Substitutions in an antibody Fv modelled against a Hoeflea rhodanese domain-containing protein

The target is a rhodanese domain-containing protein from Hoeflea.

Target sequence: MSQNHNQTSISPVDLANEPDRWIVIDVRKPTARLASGLAMPGAVWRHPFDAANWADAYRGMRVAVCCVHGHEVSQAVRGFMADTGIEAVIVEGGFEAWKAAGLPVTPVERADV

Starting Fv, numbered sequentially along each chain: VH: EVQLVESGGGLVQPGGSLRLSCAASGFTINGYSIHWVRQAPGKGLEWVGLIDFDTGAIIYDPKFQDRATISADNSKNTAYLQMNSLRAEDTAVYYCARRSDFKLDYWGQGTLVTVSS VL: DIQMTQSPSSLSASVGDRVTITCRASRDIGYGLNWYQQKPGKAPKVLIYYAARLAEGVPSRFSGSGSGTDYTLTISSLQPEDFATYYCLQGYDDPHTFGQGTKVEIK

This is the structural model for those sequences.
């Protein structure tokens, strides 16, 4: 297994500069996604409380986990993934920092409506 | 040090209203969610609702949605629960709690509301 | 609404006993289950979160297990300070919902 990096977070600008290098996982609860109506382009939505069910699919990949502000939810999901040997970083400042940096956004796909 | 202090409880007549306060110190409520939980004498815990400052969401248990209002004043670092049309079964200790890391990690001491003629 | 059913409603036990309390969710809540302890006249205190993670400062005699719909809180060797009421809480979906509680009393 590759462990060449001790990185735990990535800035929105750094993430945007390397879009093909990262898989972005949106772990905002459905309520937060609906309230925003917006997401990072190409991000995959996963329920934060289901990480034990979905995280293994990302083993060996470069994963960035994004919540609203980069606080409790993404830290907890990353912590769970790290505890199970799956490398992940937090998007610094979450989706709100991504928007504040003027980076591209896309409408949320309404699969759950 | 993280603290939450509830206030605004007391004796209220049936049909009345009250507003409870949850004053926070040692952290800024803007980065968290504040939950309201109540407990009638001798009964279990009952979730009332939350205000989530990360998302701006305010969520209620449906049984309270038509007569409860959760709000906050960020300049006072304080959350509020307004209850209207109170009944005897609303007699309870009302707690506020902070959510962090998927858990309600800090709770206030509670404030007693008694609904009685 | 997701309903949480705790079992038993109460139990009597002696110091040193192994105690097991269960919660069943009305549908799959993954790992979105917490356990709280409450002593009379006090606010609740979190013991377990994310189904099995021990909260800071909680003694290792407490453990949680389960996922999906069935969850267990275990106290491996009951201590005098563990006589309390225990609640599960799901936060997977809104509204959040408590179990009805399990009172652990001295035998």
């Amino acid at each position: 297994m590759s462990q060449n990096h001790n990185q735990t977070s990535i800035s929105p600008v750094d993430l945007a500069n390397e879009p093909d290098r990262w898989i972005v996982i949106d772990v905002r609860k459905p309520t937060a996604r609906l309230a925003s109506g917006l997401a990072m382009p190409g991000a995959v939505w996963r329920h934060p409380f289901d990480a034990a069910n979905w995280a293994d699919a990302y083993r060996g990949m470069r994963v960035a986990v994004c919540c609203v502000h980069g606080h409790e939810v993404s830290q907890a999901v990353r912590g769970f993934m790290a505890d199970t040997g799956i490398e992940a970083v937090i998007v610094e400042g979450g989706f709100e920092a991504w928007k504040a940096a003027g980076l591209p956004v896309t409408p949320v796909e309404r699969a759950d409506v | 040090e993280v603290q939450l202090v509830e206030s605004g409880g007391g004796l209220v007549q049936p049909g009345g209203s009250l507003r409870l306060s949850c004053a926070a110190s040692g952290f800024t409520i803007n980065g968290y969610s504040i939950h309201w939980v109540r407990q009638a004498p001798g009964k279990g815990l009952e979730w009332v609702g939350l205000i989530d400052f990360d998302t701006g969401a305010i969520i209620y248990d449906p049984k309270f949605q038509d007569r409860a209002t959760i709000s906050a004043d960020n300049s006072k670092n304080t959350a509020y629960l307004q209850m209207n049309s109170l009944r005897a079964e609303d007699t309870a200790v009302y707690y506020c709690a902070r959510r962090s890391d998927f858990k309600l990690d800090y709770w206030g001491q509670g404030t007693l509301v008694t609904v009685s003629s | 609404d997701i309903q949480m059913t705790q079992s038993p409603s109460s139990l009597s036990a002696s110091v040193g006993d192994r105690v097991t309390i269960t919660c069943r969710a009305s549908r799959d809540i993954g790992y979105g289950l917490n356990w709280y302890q409450q002593k009379p006249g006090k606010a609740p205190k979190v013991l377990i979160y994310y189904a099995a993670r021990l909260a800071e400062g909680v003694p290792s005699r407490f453990s949680g297990s389960g996922s999906g719909t069935d969850y267990t809180l275990t106290i491996s060797s009951l201590q005098p300070e563990d006589f309390a009421t225990y609640y599960c809480l799901q936060g997977y979906d809104d509204p959040h919902t408590f179990g009805q509680g399990t009172k652990v009393e001295i035998k």

All structures and effects reported here are computational predictions, not measurements.

The first variant carries heavy D101G in CDR-H3, where Asp101 makes a backbone hydrogen bond to target Glu72. Compared with the starting design, the initial baseline, it shows essentially no change in predicted affinity. The pose shifts, and Gly101 only grazes target Glu72 and Val73. Heavy Lys103 gains a salt bridge to target Glu72 while light Arg53 loses one to target Asp83, so gains and losses may cancel. The substitution is not retained.

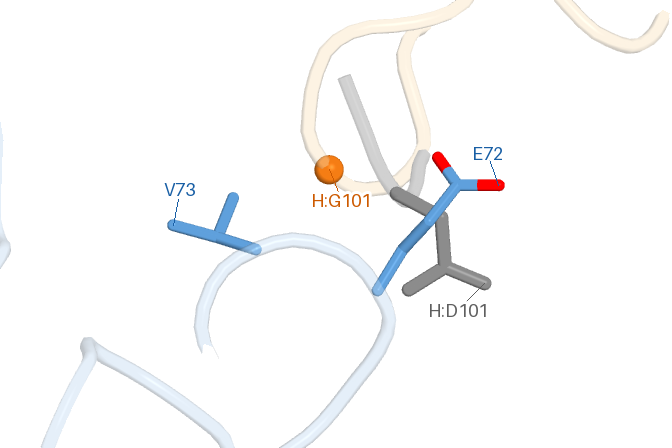
Heavy D101G near target Glu72 and Val73, with the old binder laid onto the new pose; the old side chain is gray, the new one orange and target residues blue. Dashes in these pictures mark polar contacts in a single prediction; some don't hold up in repeat predictions, and the text doesn't count them.

Light G30I and G32M replace CDR-L1 glycines that lightly contact target Phe49, with Gly30 also near target Asp50. Predicted binding under this pair is impaired. The variant has no reliable pose and is discarded. Larger side chains may crowd the loop, although neither substitution can be singled out.

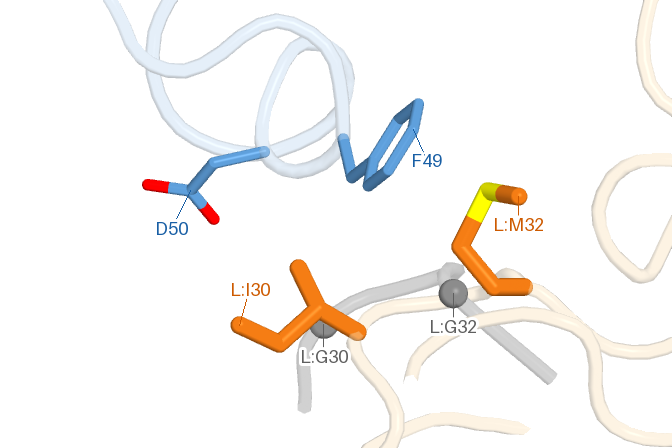
Light G30I and G32M with target Phe49 and Asp50.

Heavy A57Y alters a CDR-H2 residue with no consistent target contact. Given this substitution, the variant is expected to roughly equal the baseline in binding. Tyr57 packs against target Thr31 and Ala35, but these small side chains may offer a ring too little surface to matter. Ala57 stays.

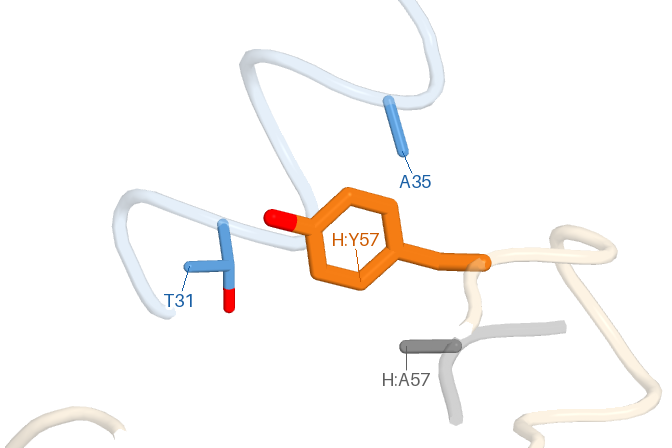
Heavy A57Y with target Thr31 and Ala35.

Light G91M lies in CDR-L3, where Gly91 hydrogen bonds through its backbone to target Lys29. With it installed, the Fv is predicted to be a superior binder. Met91 keeps that bond and packs against target Phe49, while heavy Asp54 gains a hydrogen bond to target His71 and heavy Phe102 loses contact with target Pro48. A flexible nonpolar side chain covering an aromatic ring plausibly explains the gain. This variant becomes the baseline.

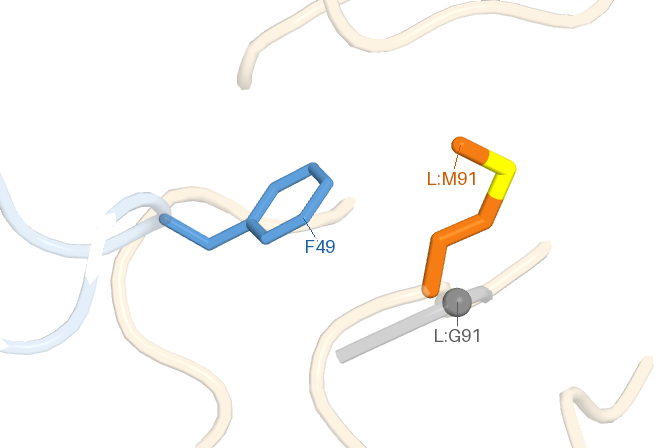
Light G91M with target Phe49.

Heavy D54N is paired with light G30F. In CDR-H2, Asp54 makes a backbone hydrogen bond to target His69 and both hydrogen bonds to and packs against target His71; light Gly30 skims target Phe49 and Asp50. With both introduced, predicted affinity falls sharply. No dependable pose emerges, and the pair is dropped. The lost charge, the added ring or both could be responsible.

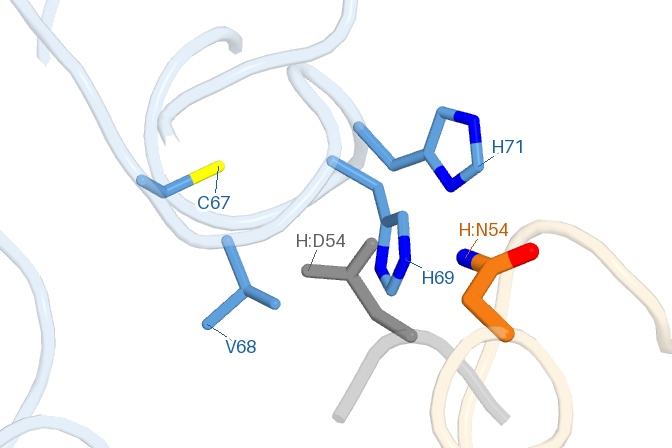
Heavy D54N near target Cys67, Val68, His69 and His71, with the variant laid onto the earlier design's pose.

Heavy D54Y and R99L replace the same aspartate and a CDR-H3 arginine, which forms a salt bridge with target Glu72 but sits near the like charge of target Lys29. Relative to the baseline, the variant shows a loss of predicted affinity. Its placement is uncertain, so the cause cannot be traced, though both changes put largely nonpolar groups against a polar surface. Neither is kept.

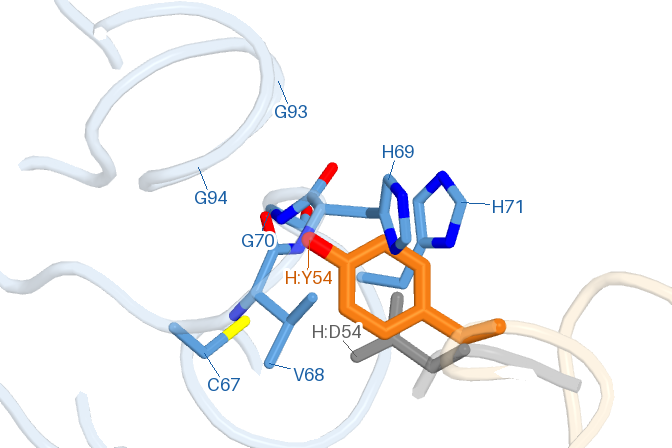
Heavy D54Y near target Cys67 through His71, Gly93 and Gly94, with the variant laid onto the earlier design's pose.

Heavy D54M again replaces the aspartate beside the target histidines, now with light Y31A. Light Tyr31 shares a backbone-to-backbone hydrogen bond with target Phe49 and packs against target Ala52 and Asn53. Modelled binding under these substitutions is weakened, and no pose is well defined. Removing a carboxylate in one loop and a packing ring in another could each contribute. The baseline stands.

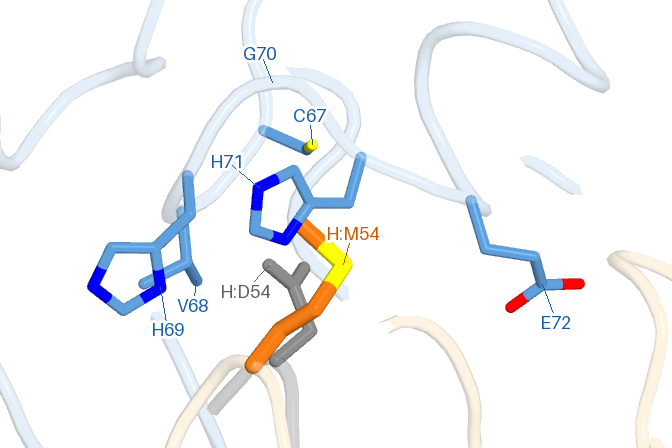
Heavy D54M near target Cys67 through Glu72, with the variant laid onto the earlier design's pose.

Heavy R99G removes the arginine that pairs with target Glu72 and lies near target Lys29. The variant is expected to bind about as well as the baseline. Gly99 makes no stable contact, and heavy Asp54 disengages from target His69 and His71, while heavy Phe102 gains packing on target Val73 and light Tyr31 on target Phe80. The new packing and relief of repulsion from the lysine may offset the losses. Arg99 is kept, although it appears dispensable.

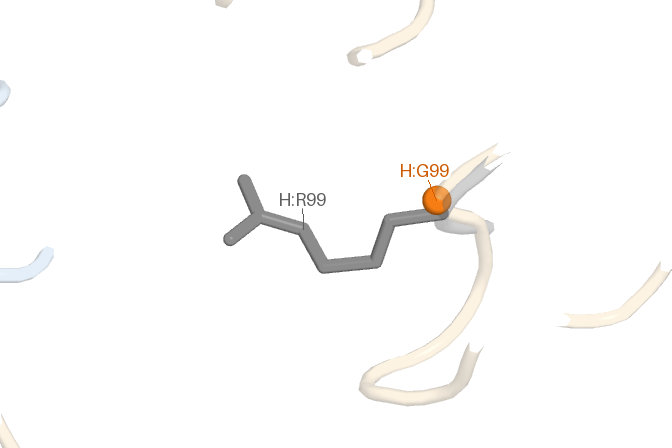
Heavy R99G, with the old binder laid onto the new pose and no target residue close enough to be drawn.

Light G30R changes only the glycine at the edge of target Phe49 and Asp50. With it installed, the Fv is predicted to be an inferior binder. Although arginine could in principle pair with that aspartate, no credible pose results. Isoleucine and phenylalanine here also accompany losses, suggesting that the position lacks room or needs a backbone shape that glycine permits. Gly30 stays.

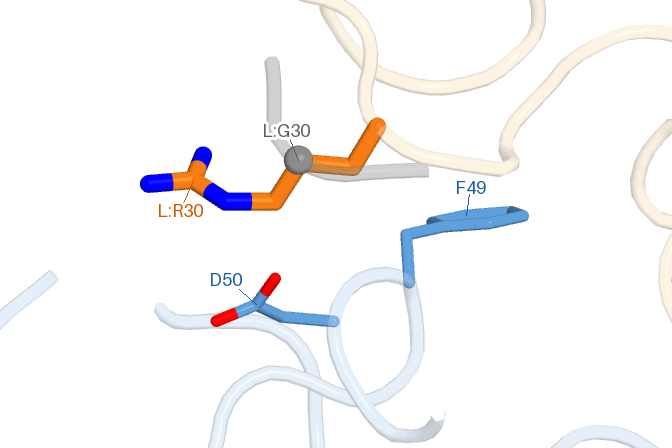
Light G30R with target Phe49 and Asp50.

Heavy G31A adds a methyl group to a CDR-H1 residue in marginal contact with target His71 and Glu72. With it introduced, predicted affinity holds about steady. Ala31 remains peripheral, probably too far out to add useful packing, and heavy Asp54 loses its hydrogen bond to target His71 at no evident cost. The substitution is not adopted.

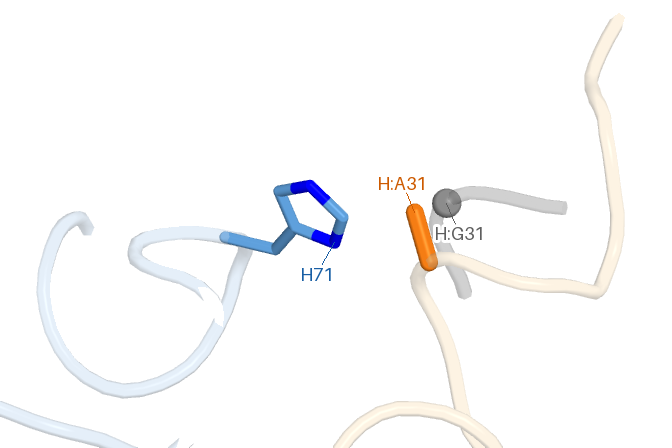
Heavy G31A with target His71.

Heavy D54V replaces only the aspartate that hydrogen bonds to target His69 and His71. Against the baseline, the variant shows lower predicted affinity, and it lacks a reliable pose. This isolates a cost at position 54, consistent with the paired variants carrying asparagine, tyrosine or methionine. Because individual Asp54 bonds can disappear harmlessly, its charge or its influence on loop shape may matter more than any one contact. Asp54 is retained.

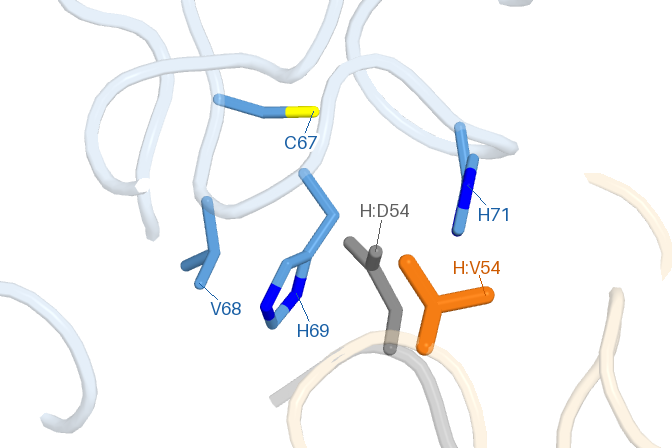
Heavy D54V near target Cys67, Val68, His69 and His71, with the variant laid onto the earlier design's pose.

Heavy G31N places an amide at the glycine bordering target His71 and Glu72. Predicted binding under this substitution is largely preserved. Like alanine, asparagine only brushes those residues, which suggests a tolerant position at the rim. The baseline is unchanged.

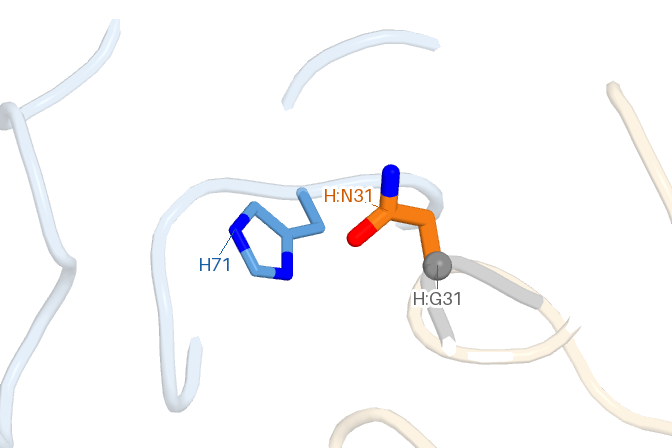
Heavy G31N with target His71.

Heavy T55D changes a CDR-H2 threonine that packs against target Val68. Given this substitution, the variant is expected to surpass the baseline in binding. Asp55 keeps that contact, adds packing on target Ala32 and forms a salt bridge with target Lys29. Charge complementarity is the likely benefit, apparently outweighing the loss of light Tyr31's backbone bond and light Met91's packing, both with target Phe49. The variant becomes the baseline.

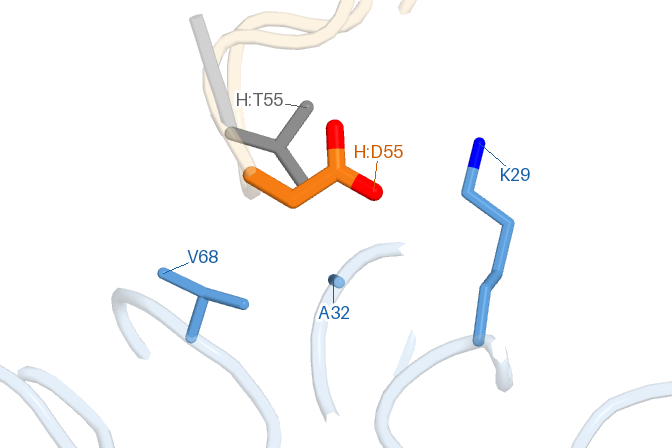
Heavy T55D with target Lys29, Ala32 and Val68.

Heavy D101G is next combined with light Y31L. In this baseline, heavy Asp101 only grazes target Glu72 and Ala76, and light Tyr31 packs against target Ala52 and Asn53. With both installed, the Fv is predicted to be a far superior binder. The pose shifts: Leu31 packs against target Phe49 and Phe80 and restores the backbone bond to Phe49, while Gly101 remains marginal. Heavy Asp55 gains a hydrogen bond to target Thr31 and heavy Ser100 one to target Glu72, although heavy Asp54 loses backbone-mediated bonds to target Val68 and His69. Leucine may nestle against the target's rings, letting the heavy loops resettle. D101G alone is neutral on the starting design, but its share here is unresolved. Both substitutions enter the baseline.

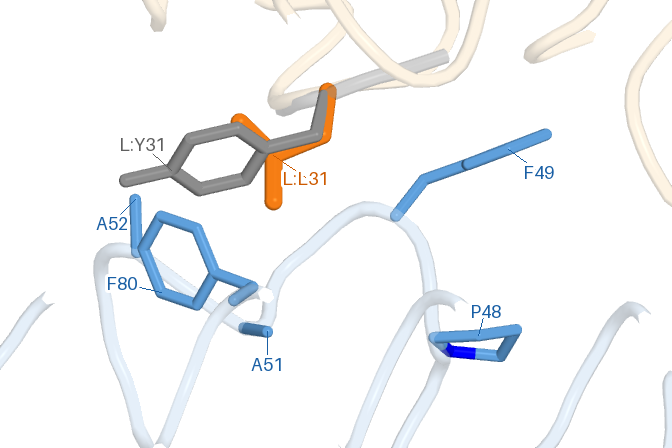
Light Y31L near target Pro48, Phe49, Ala51, Ala52 and Phe80, with the old binder laid onto the new pose.

Light L31F replaces the leucine packed against target Phe49 and Phe80. With it introduced, predicted affinity falls steeply. Phe31 keeps the backbone bond but lies against target Ala52 and Asn53, as tyrosine does. The pose shifts, and the hydrogen bonds from heavy Asp55 to target Thr31 and heavy Ser100 to target Glu72 disappear. A rigid ring seems to fit poorly where leucine sits, pointing to shape over hydrophobicity alone. Leu31 stays.

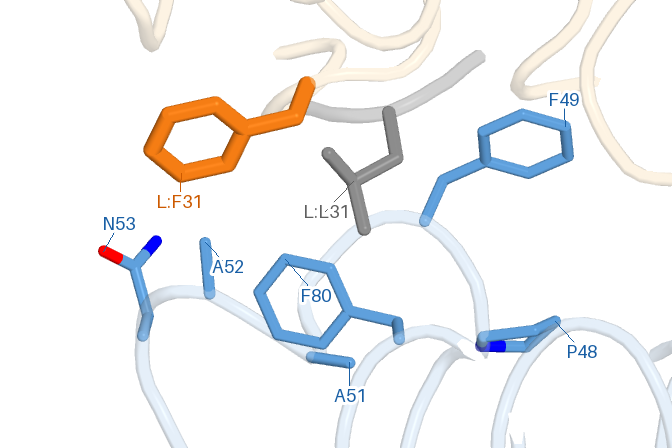
Light L31F with target Pro48, Phe49, Ala51, Ala52, Asn53 and Phe80.

Heavy D55H is paired with light R53L. Heavy Asp55 forms a salt bridge with target Lys29 and hydrogen bonds to target Thr31, while light Arg53 in CDR-L2 packs against target Ala76. Compared with the baseline, the variant shows a large loss of predicted affinity. Leu53 still contacts the alanine, but His55 merely packs against target Thr31 and Ala32, and heavy Asp52 also loses its salt bridge to target Lys29. Losing these ion pairs is a plausible cause, though the substitutions are not separated. Neither is kept.

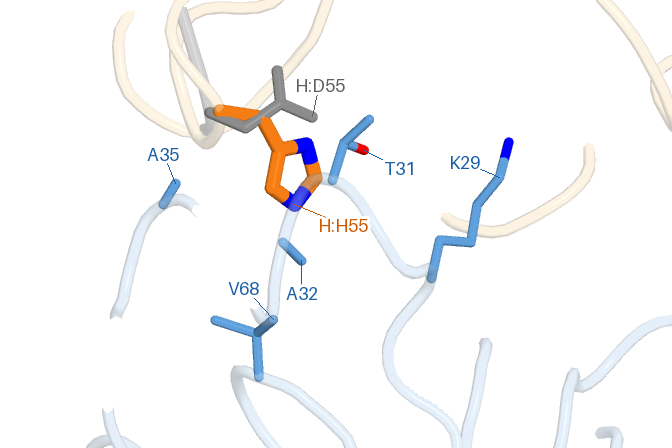
Heavy D55H with target Lys29, Thr31, Ala32, Ala35 and Val68.

The best design carries heavy T55D and D101G with light Y31L and G91M. It has a confidently modelled interface and is predicted to bind far better than the start.

Final sequence: VH: EVQLVESGGGLVQPGGSLRLSCAASGFTINGYSIHWVRQAPGKGLEWVGLIDFDDGAIIYDPKFQDRATISADNSKNTAYLQMNSLRAEDTAVYYCARRSGFKLDYWGQGTLVTVSS VL: DIQMTQSPSSLSASVGDRVTITCRASRDIGLGLNWYQQKPGKAPKVLIYYAARLAEGVPSRFSGSGSGTDYTLTISSLQPEDFATYYCLQMYDDPHTFGQGTKVEIK

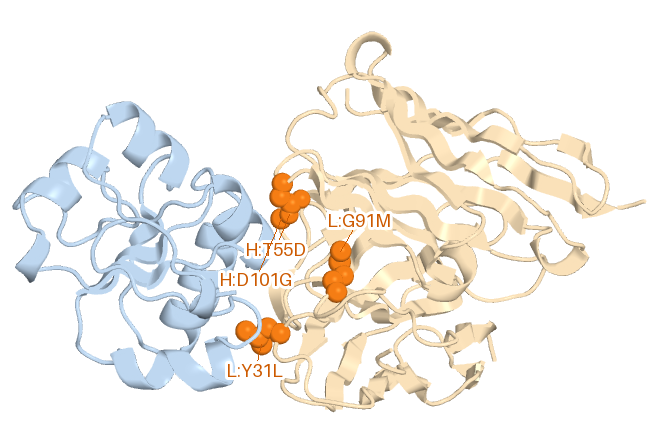
The whole final complex, with the target pale blue, the binder pale orange and side chains that differ from the start as orange spheres.

The predictions favor nonpolar cover for the target surface around Phe49 and Phe80, supplied by leucine at light 31 with light Tyr50, light Tyr92 and heavy Phe102. Methionine is favored over glycine at light 91, although its packing does not persist. They also favor an acidic CDR-H2, with heavy Asp52 and Asp55 pairing with target Lys29 and heavy Asp54 hydrogen bonding to target His69. Target Glu72 is met by a hydroxyl at heavy Ser100 and a positive charge at heavy Lys103. Heavy positions 31, 57 and 99 tolerate the substitutions tried, without benefit. The predictions disfavor large side chains at light 30, an aromatic ring at light 31, and replacing the aspartate at heavy 54 or, probably, heavy 55.